# Fitting a minibinder to an acidic enzyme surface

How does a small protein grip a surface where acidic side chains lie among aromatic rings and small polar groups? Covering a ring sheds water favorably, but covering a carboxylate costs energy unless the binder supplies a partner for it. This site on bacterial aminoglycoside N(6')-acetyltransferase type 1 poses that problem to an 85-residue minibinder.

Target sequence: MQIKELTSENVEALAHLFVELWPECTFETEFEYCKQILSKEDQTAFLIKQKDEYIAFAYLSLRNDFVEGATSYPIAYLEGIYVKESYRNTGLASKLIQRAEQWAKESGSSQLASDVEIDNEQSIQFHKKSGFLEENRIVCFIKDLKSG

Starting binder: GLTEEQAVRNLRILANDPNPRRFSVARLFKQIKKAYGDDPEKMKEIFRRYKEIFGEKKLYFARAVAGVLKDREELLRLFQEVLLE

Predicted starting complex, target first:
């Protein structure tokens, strides 16, 4: 298995993996988005290839906007991580995180940040096991008031 | 109810936010779906305003909008069509 950075040759494969992670999206929309990632110097992705199949990715960016727990900017940000189900629990996600940490350092960031939806317990546990420190949780409330 | 003018104003606020969050866009679209989800023509107009207002950012936040619409297949399809116009 080999980790490969995003290029014009594997951007289509990245889009297929994006749709696996976010099946409510279409391939066409995600392909356009992945081409934007490829065109920007402050974003990248790393893919894992086994034989002729791409089976995992980590998608990264550099952010200059506020990030919980950031002590300096730009800060490297893990925008998404995905491993095909049949390849999980084989250390691939950990390898992707190690590569992301290396990219962060190469890009001038001393931290790697991320976020997870509060009800995604599997991803929360993955982040904790990967060495991320939980910085904040948000529960938002609204009360609609009747007119008059 | 959320009026169309309030929805558009809130879209502009989110698009100009220096630290935009996908969950904020999702929450706004939950309100929009509640107010207009049974009016596909109005939803289409709102999707076009989203596309115009968010400009370069429209694809970054599109995932959040699609997630809100996933239980309404017709609206999800309409959103994707507008994005690719």

All structures and binding outcomes here come from calculation, not experiment.

At the start, binder helix 4 lies against target W22, C25, E30 and Y33, and helix 5 against target E24 and T26. Binder N19 and R22 reach target F66 and E79, respectively. Every swap is made in the binder, and each trial is compared with the parent sequence, the best design up to that point.

## Trial 1

What happens with P18D in a loop and Q80E in helix 5?

Predicted affinity falls sharply. In the parent sequence, P18 grazes target D65 and Q80 rests against target T26. The variant has no reliable pose, so its contacts are unknown. Aspartate might repel target D65, or the loop might need proline's rigidity, but this trial cannot separate the swaps.

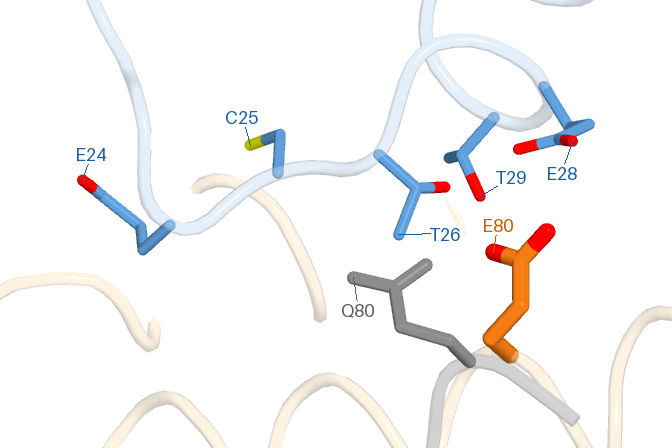
Q80E laid onto the parent's pose near target E24, T26 and T29, with the old side chain gray, the new one orange and target residues blue. These views use one predicted model apiece and draw its polar contacts as dashes; the text counts only contacts that most of the models share.

## Trial 2

How does L59Y, in helix 4, fare?

The variant is expected to be a much weaker binder. Leucine lies against target E32 and Y33, whereas with tyrosine the calculation finds no dependable placement. The larger, stiffer side chain may not fit in this setting, though there are no new contacts to confirm that.

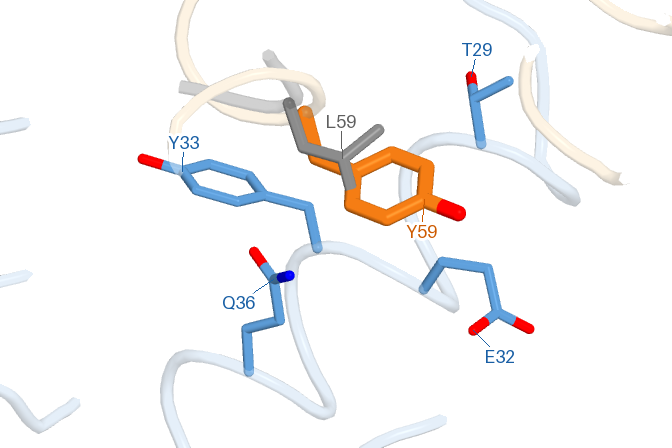
L59Y beside target E32, Y33 and Q36.

## Trial 3

What if P18D is paired with Y60R in helix 4?

The calculation strongly disfavors the pair. The parent's Y60 touches target Y33 and hydrogen-bonds to target R63, and its P18 brushes target D65. Again the variant's pose is uncertain. P18D is shared with trial 1, which casts suspicion on it, although arginine near target R63 could also be costly.

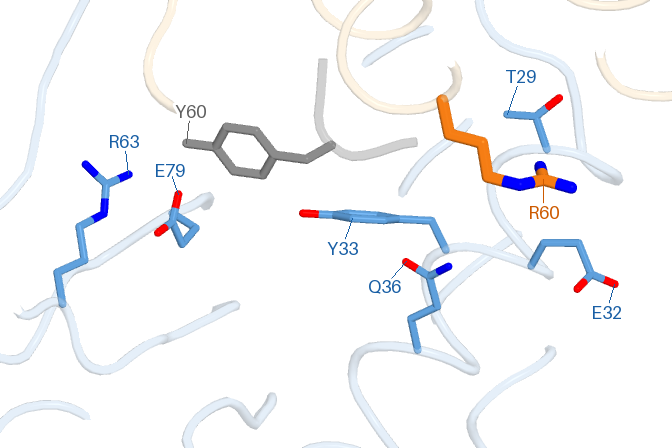
Y60R laid onto the parent's pose near target Y33 and R63.

## Trial 4

What do Y60R and Q80E do together?

Predicted affinity rises. Where Q80 merely rested on target T26, E80 hydrogen-bonds to its backbone and to the side chains of target T26 and T29. A carboxylate is a good acceptor for such NH and hydroxyl groups. R60 keeps contact with target Y33 but trades the hydrogen bond to target R63 for a close like charge. Binder L84 also gains contact with target E28.

The new hydrogen bonds plausibly drive the gain, though neither swap is isolated. Their success together points to P18D as the liability in trials 1 and 3. Both enter the parent sequence.

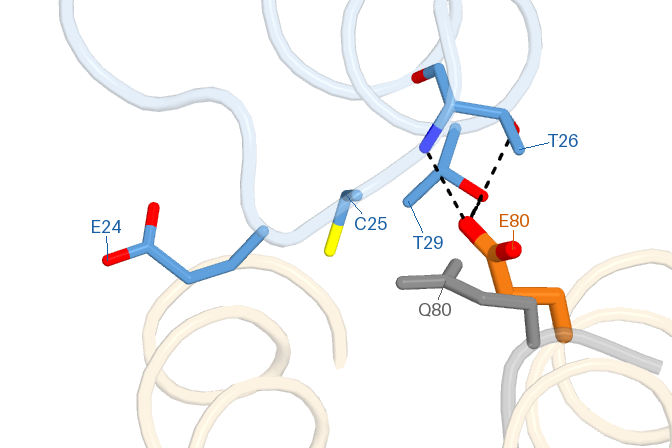
Q80E beside target T26 and T29.

## Trial 5

What follows from L59Y and A62F, both in helix 4?

This variant scores above the parent sequence. A62 hardly reached target C25 and T29, while F62 fills the space against target C25, E30 and Y33. Y59 gives up leucine's contact with target E32, stays on Y33, reaches K40 and hydrogen-bonds to Q36. In the binder's loop, P18 gains a backbone hydrogen bond with target F66.

Unlike in trial 2, L59Y now accompanies F62, R60 and E80, so its value seems to depend on its neighbors. Both swaps are kept.

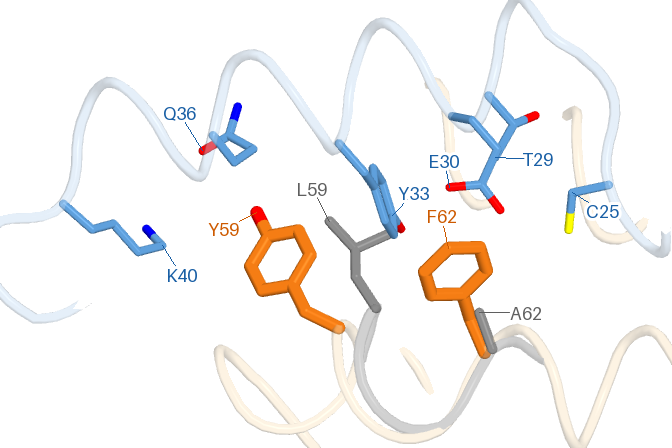
L59Y and A62F near target C25, E30, Y33 and Q36, with the old binder laid onto the new pose.

## Trial 6

How does the design respond to A26S in helix 2 and E80H in helix 5?

The swaps are expected to reduce affinity greatly. Neither alanine nor serine at position 26 holds a contact with the target. H80 still lies against target C25 and T26, but exchanges glutamate's hydrogen bonds to T26 and T29 for a bond to the E24 backbone. Losing the threonine partners is the likelier cause, though serine could also destabilize its helix.

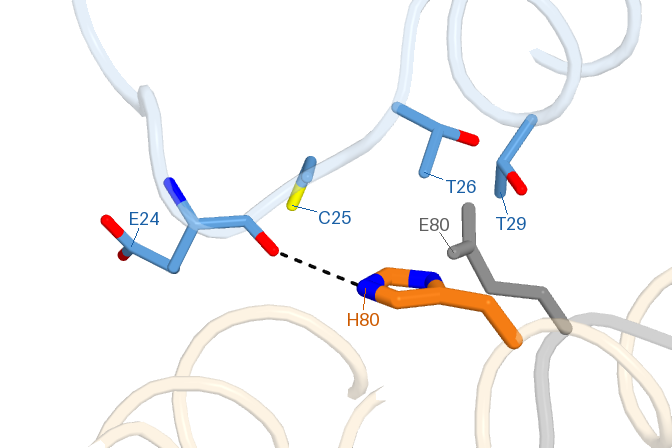
E80H beside target E24, T26 and T29.

## Trial 7

What is the effect of L83V in helix 5?

Predicted affinity drops steeply. Leucine reaches target Y33, and the shorter valine does not. Binder F62 also loses target Y33, touching T29 instead, and binder E80 loses its hydrogen bond to the side chain of target T26. L83 therefore appears to help position its neighbors.

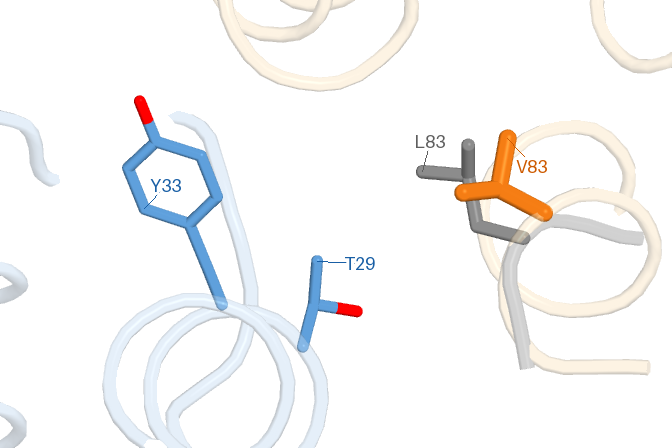
L83V near target T29 and Y33.

## Trial 8

What comes of R22N in helix 2 with R60W in helix 4?

The variant scores far below the parent sequence. In the parent, R22 now forms a salt bridge with target D115, and R60 forms one with target D65 despite lying near target R63. Neither replacement is charged, and the variant cannot be placed with confidence. Lost charge pairing is a reasonable explanation, as is tryptophan's bulk.

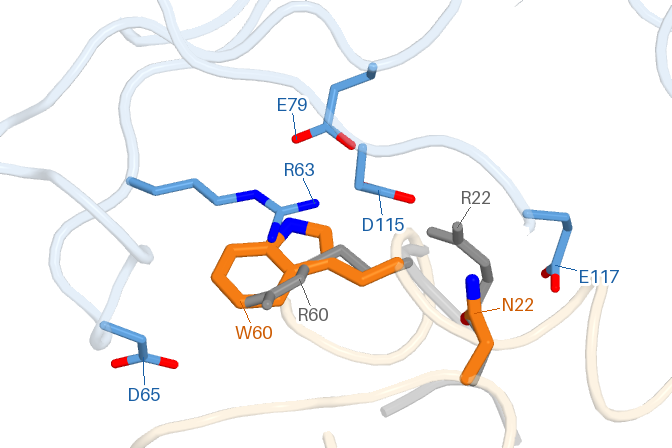
R60W and R22N near target R63, D65 and D115.

## Trial 9

How do Y59N in helix 4 and L83M in helix 5 compare with the parent sequence?

A weaker binder is expected. N59 preserves tyrosine's hydrogen bond to target Q36 and its contact with Y33, but no longer lies against Q36 and K40. M83 only skims target Y33, which leucine contacted more fully. Both swaps thin the packing, and either may account for the decline.

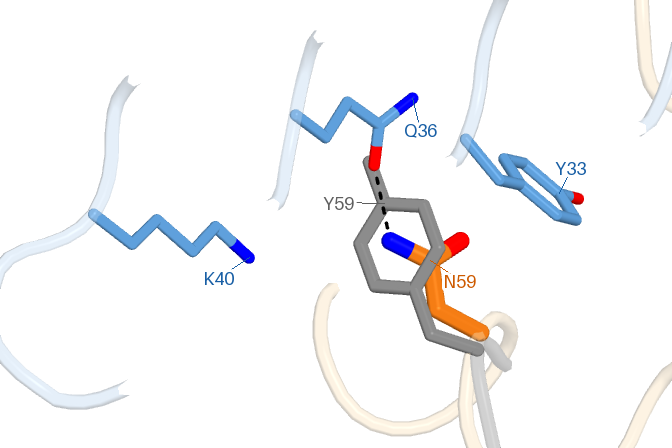
Y59N beside target Y33, Q36 and K40.

## Trial 10

What about R22K in helix 2 with F62Y in helix 4?

Predicted affinity falls a long way. Lysine retains arginine's salt bridge with target D115. Y62 keeps target C25 and E30, adds T29 and hydrogen-bonds to the T26 backbone, but loses Y33. Meanwhile binder E80 loses its hydrogen bond to target T29. The added hydroxyl may intrude on glutamate's site, although a cost from R22K cannot be excluded.

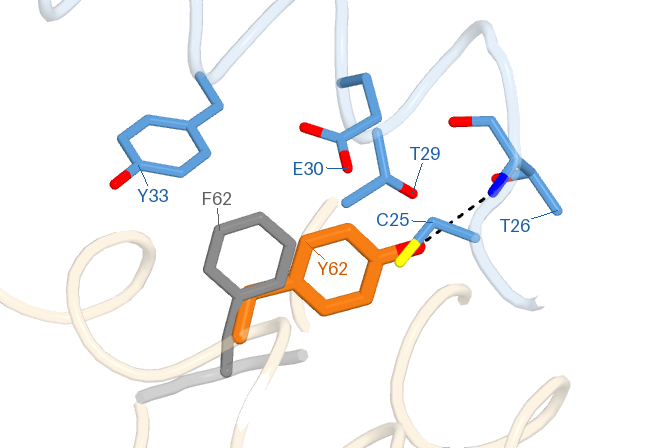
F62Y among target C25, T26, T29, E30 and Y33.

## Trial 11

What happens when helix 5 takes L83F and L84F?

The pair is heavily disfavored by the calculation. F83 loses leucine's contact with target Y33. F84 lies against target T29, E32 and Y33, where leucine touched E28 and E32. Binder E80 comes away from target T26 altogether, suggesting that the rings displace this part of the helix.

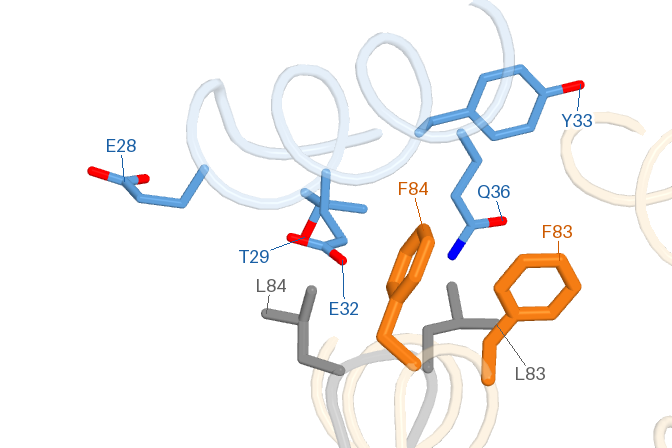
L84F and L83F near target E28, T29, E32 and Y33.

## Trial 12

How does F62V, in helix 4, change the prediction?

It is expected to reduce affinity severely. Phenylalanine spans target C25, E30 and Y33, while valine scarcely reaches C25. This lone swap shows that the position matters, and suggests that hydrophobicity is insufficient without the size to fill the space.

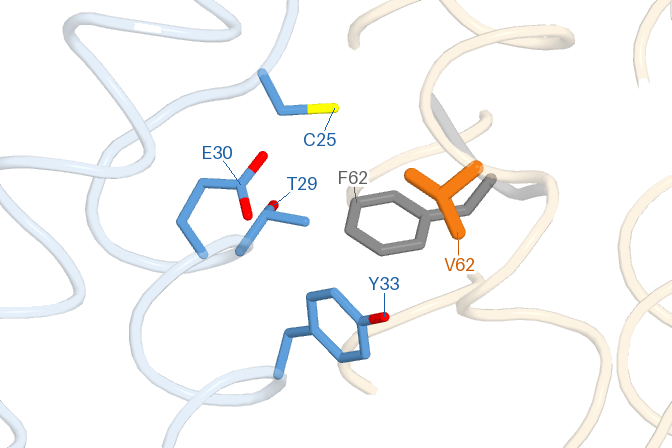
F62V near target C25, E30 and Y33.

## Trial 13

What does G67H do in helix 4?

Predicted affinity rises. Glycine only brushes target E24, whereas histidine donates a hydrogen bond to it. Binder K70 also meets target E24, and binder R63 reaches target F18. The gain probably comes from giving the carboxylate a partner, perhaps helped by removing a flexible glycine from a helix. H67 joins the parent sequence.

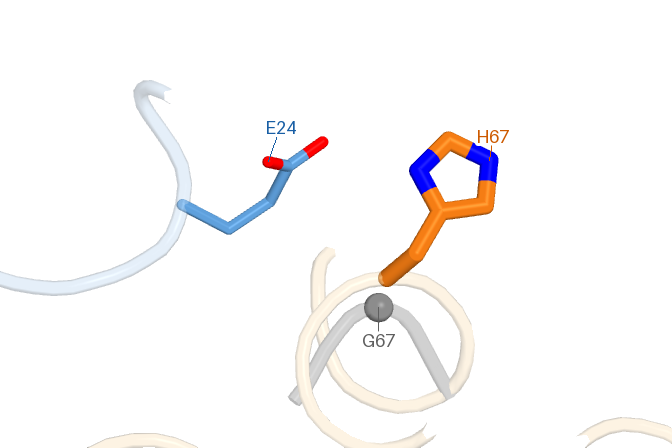
G67H beside target E24.

## Trial 14

What results from R22H in helix 2 and L84R in helix 5?

The variant scores below the parent sequence. H22 makes no lasting contact, forfeiting arginine's salt bridge with target D115 while escaping the like charge of target R63. R84 keeps leucine's contact with target E28, loses E32 and hydrogen-bonds to T29, yet forms no salt bridge with either acid. A new bridge from binder R27 to target D144 apparently does not repay the losses.

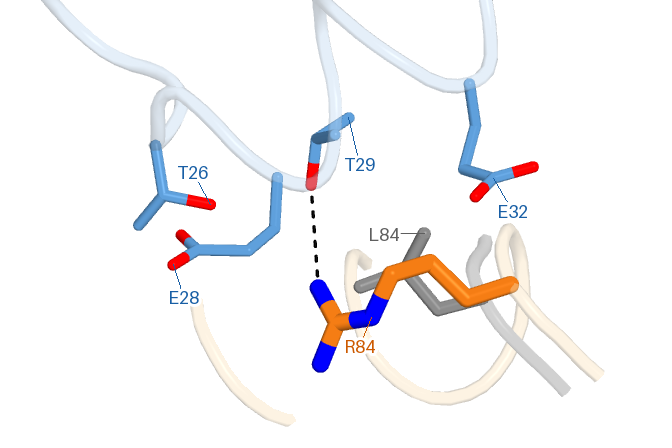
L84R near target E28, T29 and E32.

## Trial 15

How do K58E in helix 4 and L76F in helix 5 perform?

Together they are expected to enhance affinity. K58 hardly met target Y33, but E58 lies against it and hydrogen-bonds to it, as suits a carboxylate near a tyrosine hydroxyl. F76 covers target C25 and T26, where leucine touched E24.

Other contacts rearrange. Binder R22 gains a salt bridge with target E117, and binder Y59 reaches the target's own Y59 and hydrogen-bonds to target E79. Bridges from binder R21 to target E68 and binder E56 to target K40 disappear. The credit cannot be divided, and both swaps are carried forward.

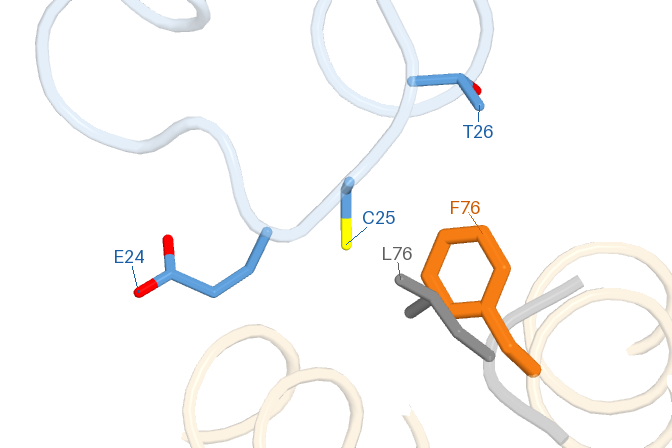
L76F beside target E24, C25 and T26.

## Trial 16

What is the result of P18F in the loop with L84K in helix 5?

Predicted affinity falls markedly. In the parent sequence, the P18 backbone hydrogen-bonds with that of target F66, and L84 rests on target E28 and E32. The variant yields no trustworthy pose, so contacts cannot identify the cause. Proline may hold the loop in shape, which would also fit trials 1 and 3.

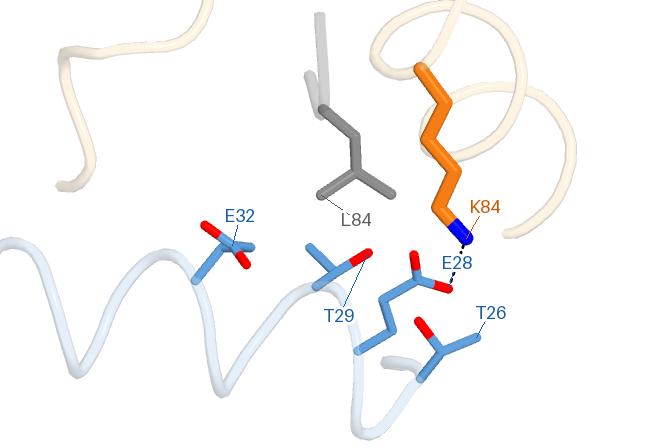
L84K near target E28 and E32.

## What this target wants from a binder

The best design comes from trial 15 and carries K58E, L59Y, Y60R, A62F, G67H, L76F and Q80E. It scores far above the starting binder, and its predicted interface is confident.

Final binder: GLTEEQAVRNLRILANDPNPRRFSVARLFKQIKKAYGDDPEKMKEIFRRYKEIFGEKEYRFFRAVAHVLKDREELFRLFEEVLLE

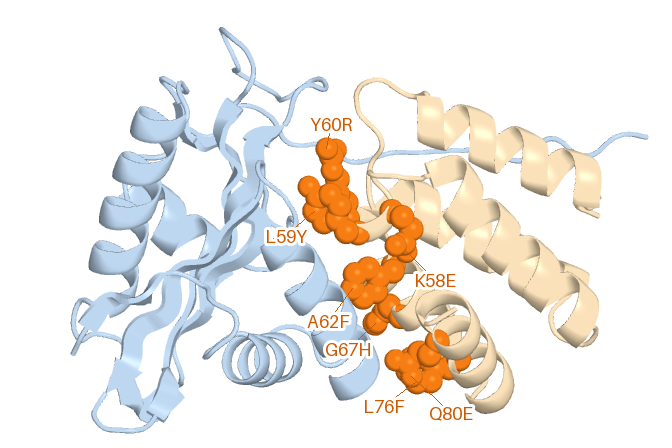
The whole final complex, with the target pale blue, the binder pale orange and side chains that differ from the start as orange spheres.

The predictions favor phenylalanine at binder position 62, filling the space among target C25, T29, E30 and Y33, and glutamate at 80, accepting hydrogen bonds from target T26 and T29. Histidine suits position 67 beside target E24. Binder E58, Y59 and F76 extend the covered surface, although each entered with another swap, and tyrosine at 59 is disfavored in the starting background.

Binder arginines at 22, 60 and 63 supply the charge pairing, to target D115 and E117, D65, and E30, respectively. The predictions also favor retaining proline at 18, beside target F66, and leucine at 83 and 84, with L83 perhaps acting mainly as a support.

They argue against valine at 62 or 83 and, less certainly, against a hydroxyl on the ring at 62 or extra bulk that pulls binder E80 off the target's threonines. Nearby acids alone do not justify a positive charge, since neither variant with one at position 84 is favored.